# A nanobody against RelE: greasy side chains among charged neighbours

A binder gains by covering exposed hydrophobic side chains, but it pays for any charge that it strips of water and leaves unpaired. The site considered here, on the actinomycete addiction module toxin RelE, poses both problems at once: leucine, tryptophan and valine lie close to glutamates and arginines.

Target sequence: MHIALRSVSLYAIEIEPEIQLWLESLSERDYVKVEALADLLAEQAETLGEPYSKHLGGKLRELRLSLPHRQVRITYWLAPGRRAVLLTVFPKTRRKETGQIERAHRAQAECESRHTAASNTYDRIWKD

Starting nanobody (VHH, 112 residues): EVQLVESGGGLVQAGGSLRLSCVASGIGANTNRMAWYRQPPGNERDWVATIRGSRLEYADSVKGRFTVSRDNAKNTLYLQMNSLEPEDTATYYCWDPPNLIWGQGTLVTVSS

Predicted complex (target, then binder):
Amino acid sequence: MHIALRSVSLYAIEIEPEIQLWLESLSERDYVKVEALADLLAEQAETLGEPYSKHLGGKLRELRLSLPHRQVRITYWLAPGRRAVLLTVFPKTRRKETGQIERAHRAQAECESRHTAASNTYDRIWKD
Amino acid sequence: EVQLVESGGGLVQAGGSLRLSCVASGIGANTNRMAWYRQPPGNERDWVATIRGSRLEYADSVKGRFTVSRDNAKNTLYLQMNSLEPEDTATYYCWDPPNLIWGQGTLVTVSS
């Protein structure tokens, strides 16, 4: 008798409205880059690390992305039920982004207090 | 280089109206894809409304009371807020998602 090992279920990637609006603003080329990073997060979750992800304290983490002409940070947390929730997005333009990190911490706390899934999973089909 | 400046906030009694403005300036500024957010005291920023070309979307909490419009000649986005309630008290921000730029915010206080 053989017990088949299978991969752990992927994390669901959920997005807050800020992320949805940003994703909808991207070119197809840039969207594909974000999608690839989100797919990696869904597969690796807690084990995803540098250069793709970094802890920001507490439950908060950030994805790191290079797009043409800008460095972008997407903050997220790993929520119960195998969910990765993308919270805020900002350009990395300063050595320290204290205000953006504080905003992201507040977004994480509010997301957690709702006890429900974030509103959307995004897949941009209307733009070619 | 892109800058957003909100204005038009103030104190208003419940049931009243206000119109907020967001002027976009600088190279690459436009009002084609923009959003309104608000941050109630002590809370995180909540989405209010989006304009994307000709498409308008509103949060359920403001649908029917708030209207987004724009004046492309002035690169200005507007938020007309009617039937204001104390729960609408917040700092209102406009956001330019393509450029990842927020305005400084304008405070709206609705008294009962």

Numbering runs sequentially along each chain and follows no antibody scheme. All structures and outcomes here were computed, with predicted complexes judged at their interface, and none was measured.

At the start, the nanobody's CDR3 residues W95, P97 and L100 covered a patch formed by the target's helical L21 and W22 and its strand residues V89 and P91. Binder R52 formed a salt bridge with target E24, while the framework met target P17, E18 and a second helix running through R103 to E110. Each round introduced substitutions into the parent, the best design up to that point.

## The helix edge at E24 and S25

Round 1 made the CDR1 substitution R33F, and the modelled interaction got stronger. The binder's arginine had donated a hydrogen bond to the backbone of target E24 and rested against S25. Phenylalanine gave up that bond and lay against both residues. A nonpolar cover may suit this edge better than a flexible, charged chain that is costly to desolvate. The F33 design became the parent.

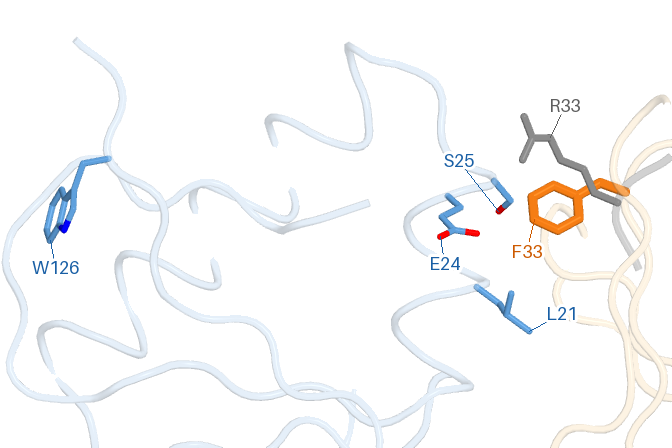
R33F beside target L21, E24 and S25, with the old side chain in gray, the new one in orange and target residues in blue. The close-ups each come from a single predicted structure, whose polar contacts are dashed; the text goes by what most predictions agree on, which may be fewer bonds.

Round 2 combined R52N in CDR2 with P97H in CDR3, and predicted affinity was far lower. The nanobody adopted a different pose. Its N52 touched target E18 in place of the salt bridge to E24, while H97 traded proline's contact with target L21 for a backbone hydrogen bond to W22. Losing either the charge pair or the rigid proline could have been responsible.

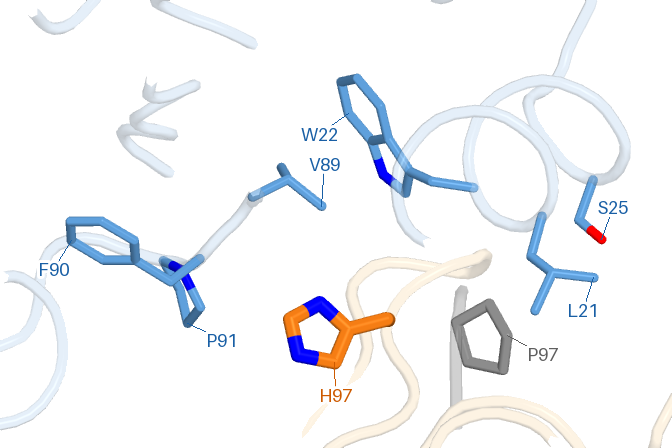
P97H with target L21, W22, S25 and V89 to P91.

In round 3, F33I performed about as well as the parent in silico. Isoleucine kept the contact with target S25 and exchanged E24 for L21, and the binder's W102 picked up target E18. An aromatic ring therefore seemed unnecessary, provided the side chain offered enough nonpolar surface. With nothing gained, F33 stayed.

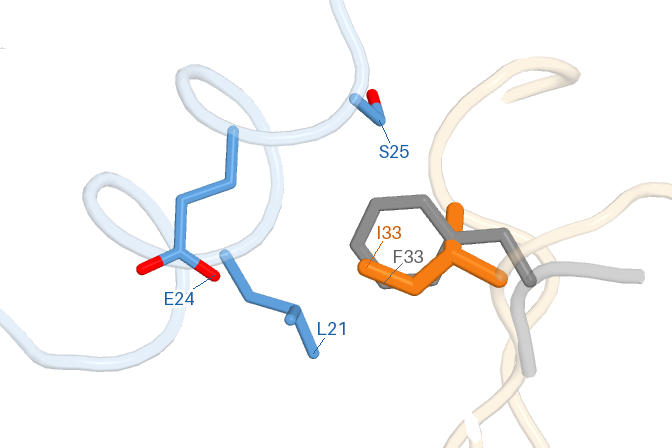
F33I next to target L21, E24 and S25.

Round 4 tried F33T, which was predicted to impair binding. Where phenylalanine had covered target E24 and S25, threonine only grazed S25. The binder's R52 drew against E24 and hydrogen-bonded to its backbone, without making up the difference. Threonine is branched like isoleucine but smaller and more polar, which suggests that hydrophobic bulk was what counted here.

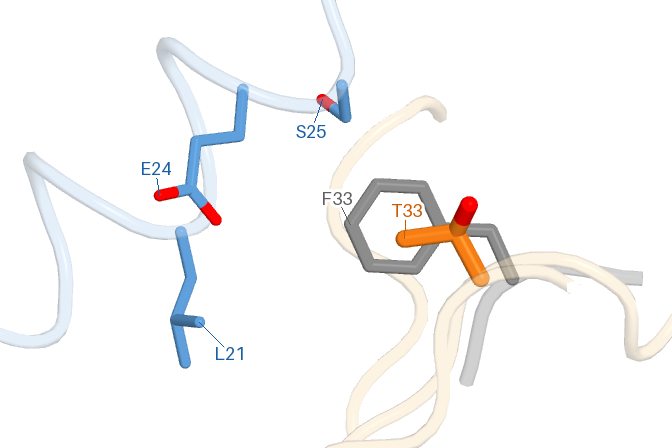
F33T with target L21, E24 and S25.

## The patch around L21, W22 and V89

Round 5 paired W95N with L100F in CDR3, and the design underperformed badly in silico. In the parent, W95 spanned target E18, L21, W22 and V89, while L100 nestled among W22, V72, V89 and P91. The variant could not be placed reliably on the target, so its contacts are unknown. Asparagine removed a broad nonpolar face and phenylalanine added bulk, but their effects could not be separated.

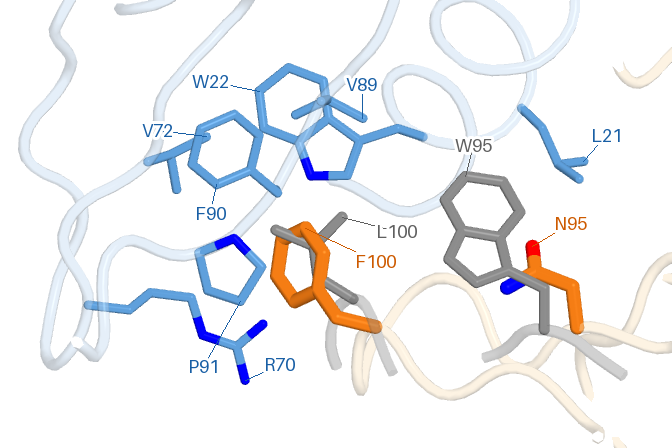
L100F and W95N with target L21, W22, R70, V72 and V89 to P91.

With F33G and L100Y in round 6, the modelled interaction became much weaker. No dependable binding geometry emerged. Glycine left no side chain to cover target E24 and S25, and tyrosine brought a ring and a hydroxyl to leucine's place beside target W22 and V89. Either could have done the damage.

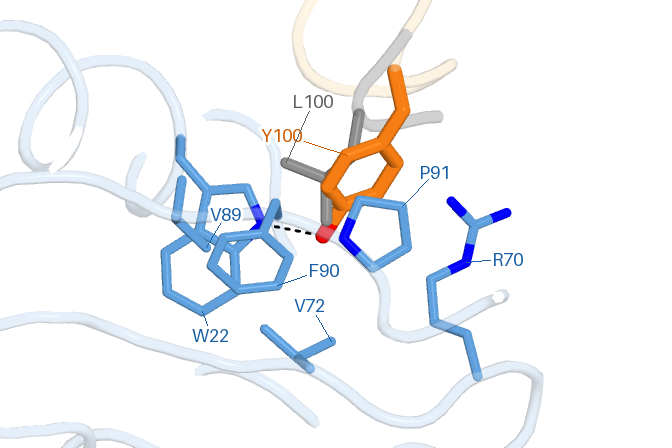
L100Y among target W22, R70, V72 and V89 to P91.

Round 7 introduced A35K at the end of CDR1, and predicted affinity dropped steeply. The binder's alanine had only brushed target L21, yet with lysine the prediction failed to settle on a pose. A light contact need not mean spare room: a long, charged chain probably could not fit beside that leucine.

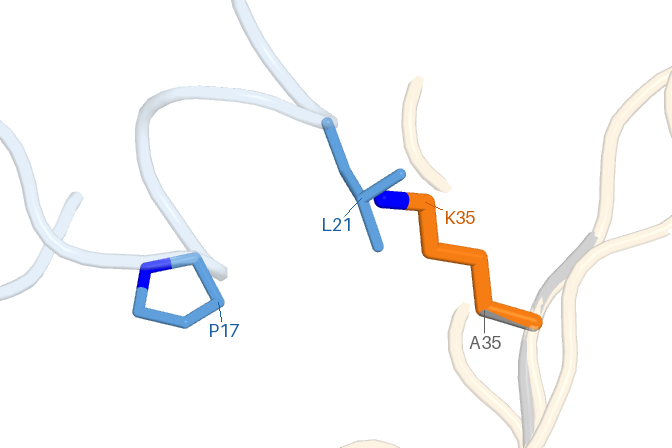
A35K laid onto the earlier design's pose, near target P17 and L21.

P97D and L100R, tested together in round 8, were predicted to impair binding severely. The position of the nanobody became uncertain. Binder P97 had leaned on target L21 and L100 had sat by W22 and V89, so both substitutions put charges where hydrocarbon had met hydrocarbon. Desolvating them would be expensive, though neither can be blamed individually.

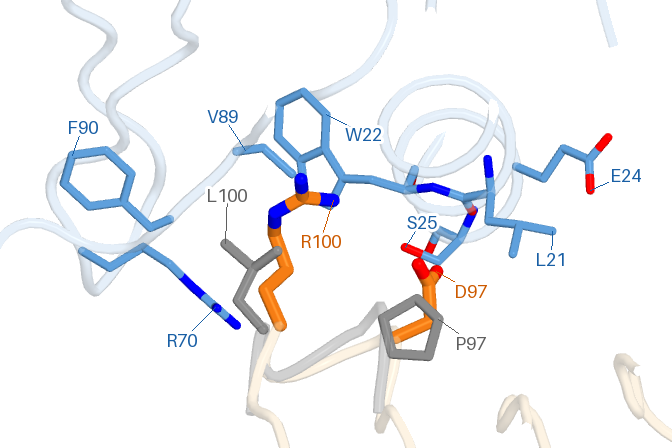
L100R and P97D laid onto the earlier design's pose, with target L21, W22, E24, S25, R70, V89 and F90.

Round 9 tested P97L alone, and it too fell far short of the parent in silico. Leucine is hydrophobic and might have replaced proline against target L21, but no convincing complex formed. Since every design lacking this proline had fared poorly, its compact ring and its restraint on the CDR3 backbone probably mattered more than greasiness alone.

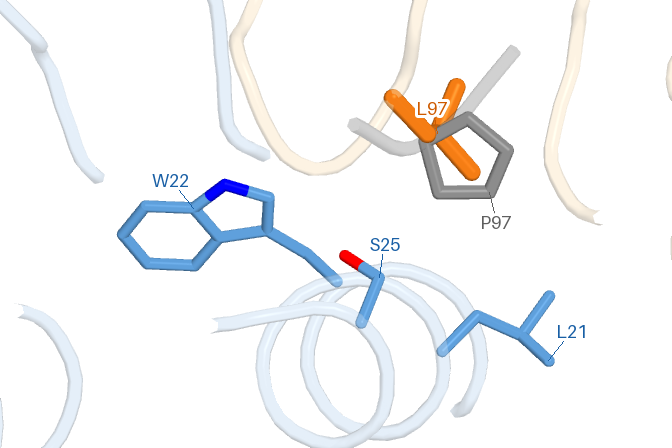
P97L beside target L21, W22 and S25.

Round 10 brought together R52K and L100Y, giving a far lower predicted affinity. Lysine preserved the positive charge that had paired with target E24, though with less reach and fewer hydrogen-bond donors than arginine. Tyrosine again replaced the leucine next to target W22. The docking was too uncertain to show whether the salt bridge survived, and this pair could not settle whether lysine was tolerated.

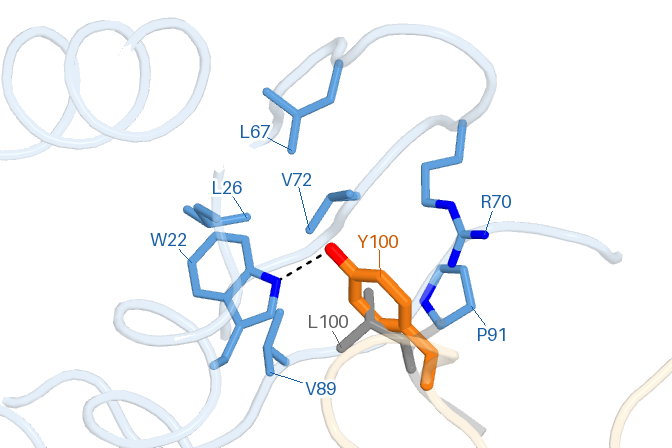
L100Y with target W22, L26, L67, R70, V72, V89 and P91.

In round 11, W95D greatly weakened the modelled interaction and left no trustworthy pose. The binder's tryptophan had covered target L21, W22 and V89 and reached E18. Aspartate offered almost no nonpolar surface and would bring a negative charge near that glutamate. This single substitution supported the need for a large hydrophobic group at 95, and the round 1 design remained the parent.

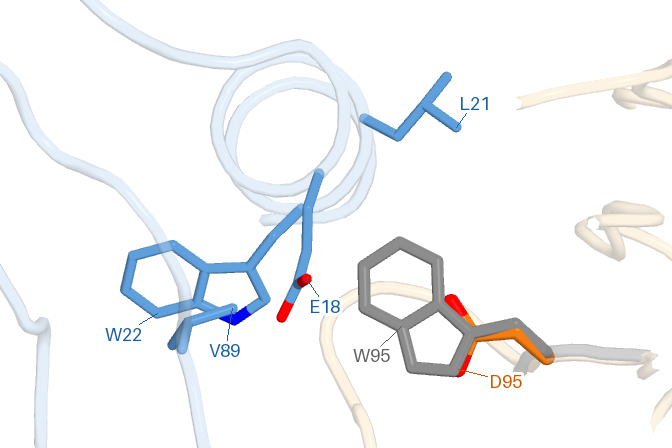
W95D laid onto the earlier design's pose, with target E18, L21, W22 and V89.

## The rim near S25 and R70

Round 12 combined T50N in CDR2 with P98S in CDR3, and the pair was predicted to improve binding. Asparagine touched target L21, as threonine had. Serine lost proline's contact with target S25 but kept the hydrogen bond from the binder's backbone to target R70. These contacts do not explain the gain, and neither substitution was tested alone. Both were carried into the new parent.

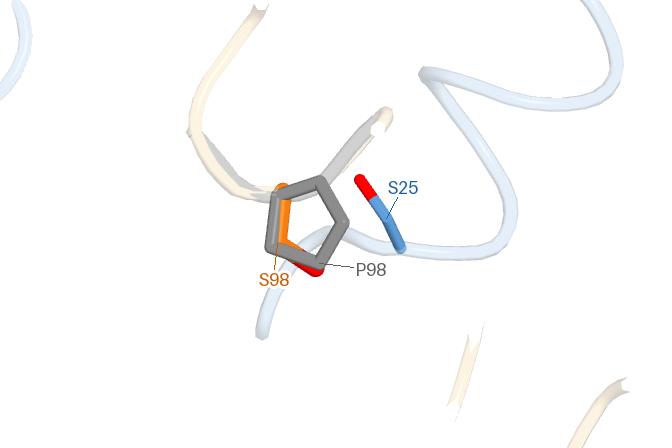
P98S near target S25.

S98D followed in round 13 and underperformed that parent in silico. The backbone hydrogen bond to target R70 persisted, and the binder's E44 and R45 gained contacts with target R106 and R103, respectively. Aspartate might seem a natural partner for R70, but no salt bridge appeared. The contacts give no clear reason for the loss, although an unpaired charge may have been a cost. S98 was retained.

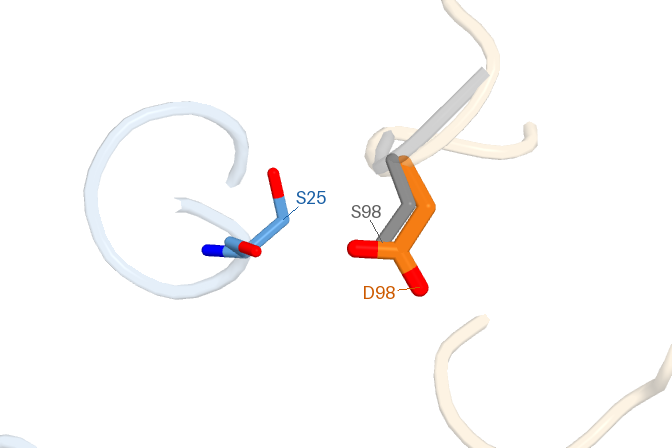
S98D near target S25.

## CDR3 over the target's strands

Round 14 made the substitution L100Q, and predicted affinity was much lower. In the current parent, L100 lay against target W22, V89 and P91, whereas the glutamine variant had no well-defined placement. Glutamine is not far from leucine in size, so its polar amide was the likelier problem among these nonpolar neighbours.

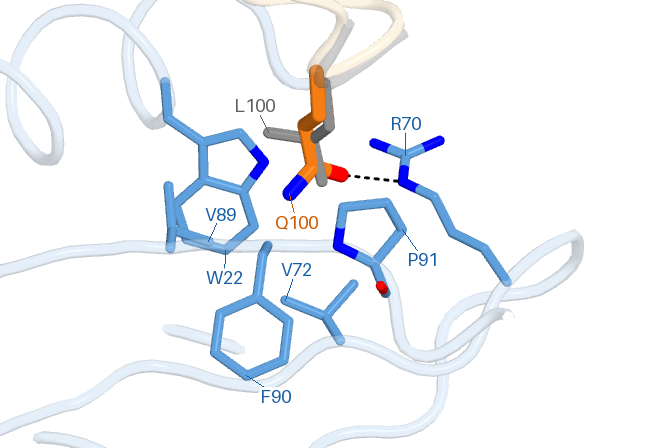
L100Q among target W22, R70, V72 and V89 to P91.

With L100K in round 15, the modelled interaction again became far weaker, and the pose was unresolved. Lysine has a hydrocarbon stem, but it ends in a charge that the target's W22, V89 and P91 cannot neutralize. Nearby target R70 may have added repulsion.

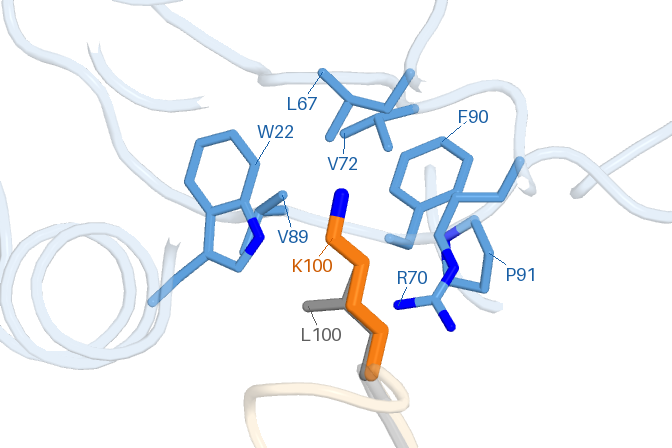
L100K laid onto the earlier design's pose, with target W22, L67, R70, V72 and V89 to P91.

Round 16 tested L100Y by itself, and it was predicted to impair binding heavily. Leucine's fit against target W22, V89 and P91 gave way to a complex that could not be modelled with assurance. Tyrosine alone could thus have accounted for rounds 6 and 10, although their parent differed. Taken together, the variants suggested a pocket selective for both shape and hydrophobicity, and L100 stayed.

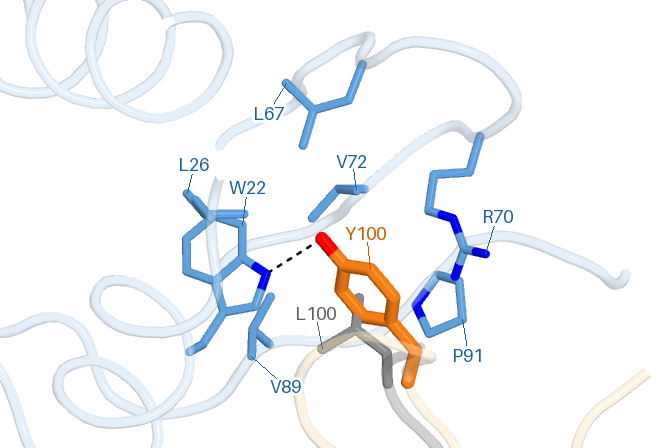
L100Y with target W22, L26, L67, R70, V72, V89 and P91.

Round 17 changed the neighbouring CDR3 residue with N99R, which outperformed the parent in silico. Both asparagine and arginine made only glancing contact with target R70. Elsewhere the binder's R45 came to rest against target R103, but that contact had also appeared with S98D, which fared worse. The contacts therefore leave the improvement unexplained. R99 was kept.

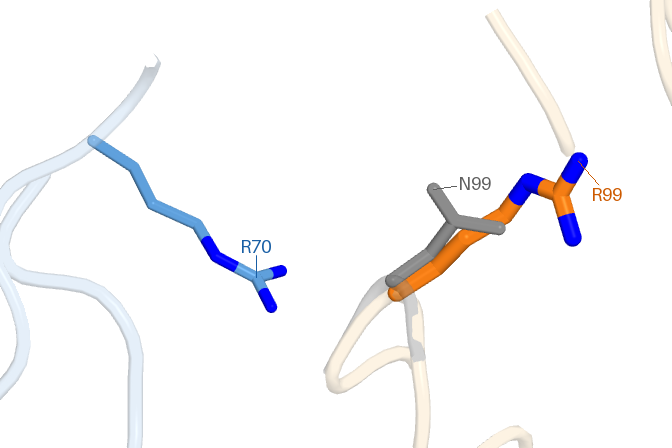
N99R beside target R70.

## The interface as a whole

The round 17 design was the best overall. It carried R33F, T50N, P98S and N99R, its interface was modelled with confidence, and its predicted affinity was far higher than that of the starting nanobody.

Final sequence: EVQLVESGGGLVQAGGSLRLSCVASGIGANTNFMAWYRQPPGNERDWVANIRGSRLEYADSVKGRFTVSRDNAKNTLYLQMNSLEPEDTATYYCWDPSRLIWGQGTLVTVSS

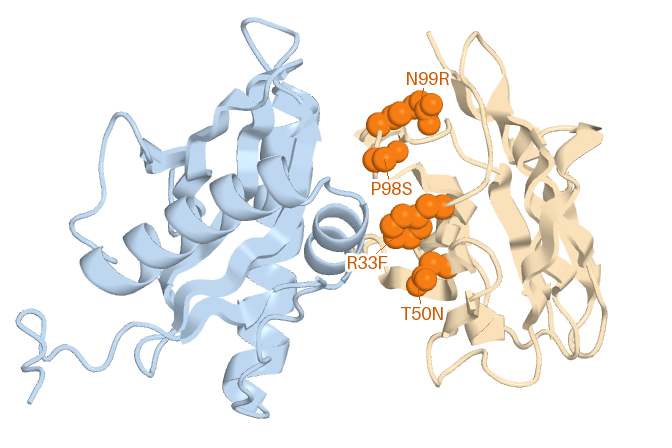
The final complex, with the target in pale blue, the binder in pale orange and the side chains that differ from the start as orange spheres.

Above all, the predictions favor a close-fitting hydrophobic cover for target L21, W22 and V89 to P91. In this nanobody, that means a broad tryptophan at 95, a proline at 97 and a leucine at 100. They disfavor aspartate at 95, leucine at 97, and glutamine, lysine or tyrosine at 100. Binder position 35, close to target L21, is probably best left small and uncharged.

Along target E24 and S25, they favor a sizeable nonpolar residue at binder position 33, with phenylalanine and isoleucine about equal. Binder R52 is worth keeping for its salt bridge to E24, although it was never changed alone. The framework contacts also remained in the final model but went untested: binder Y37 with target E18, W47 with P17, and E44 with the helix at R106 to E110.

Polar side chains have more latitude around the rim. The predictions favor binder N50 and S98 as a pair, with the backbone at 98 bonded to target R70, and they favor arginine at 99. Adding an acid at 98 simply because a target arginine lies nearby is best avoided.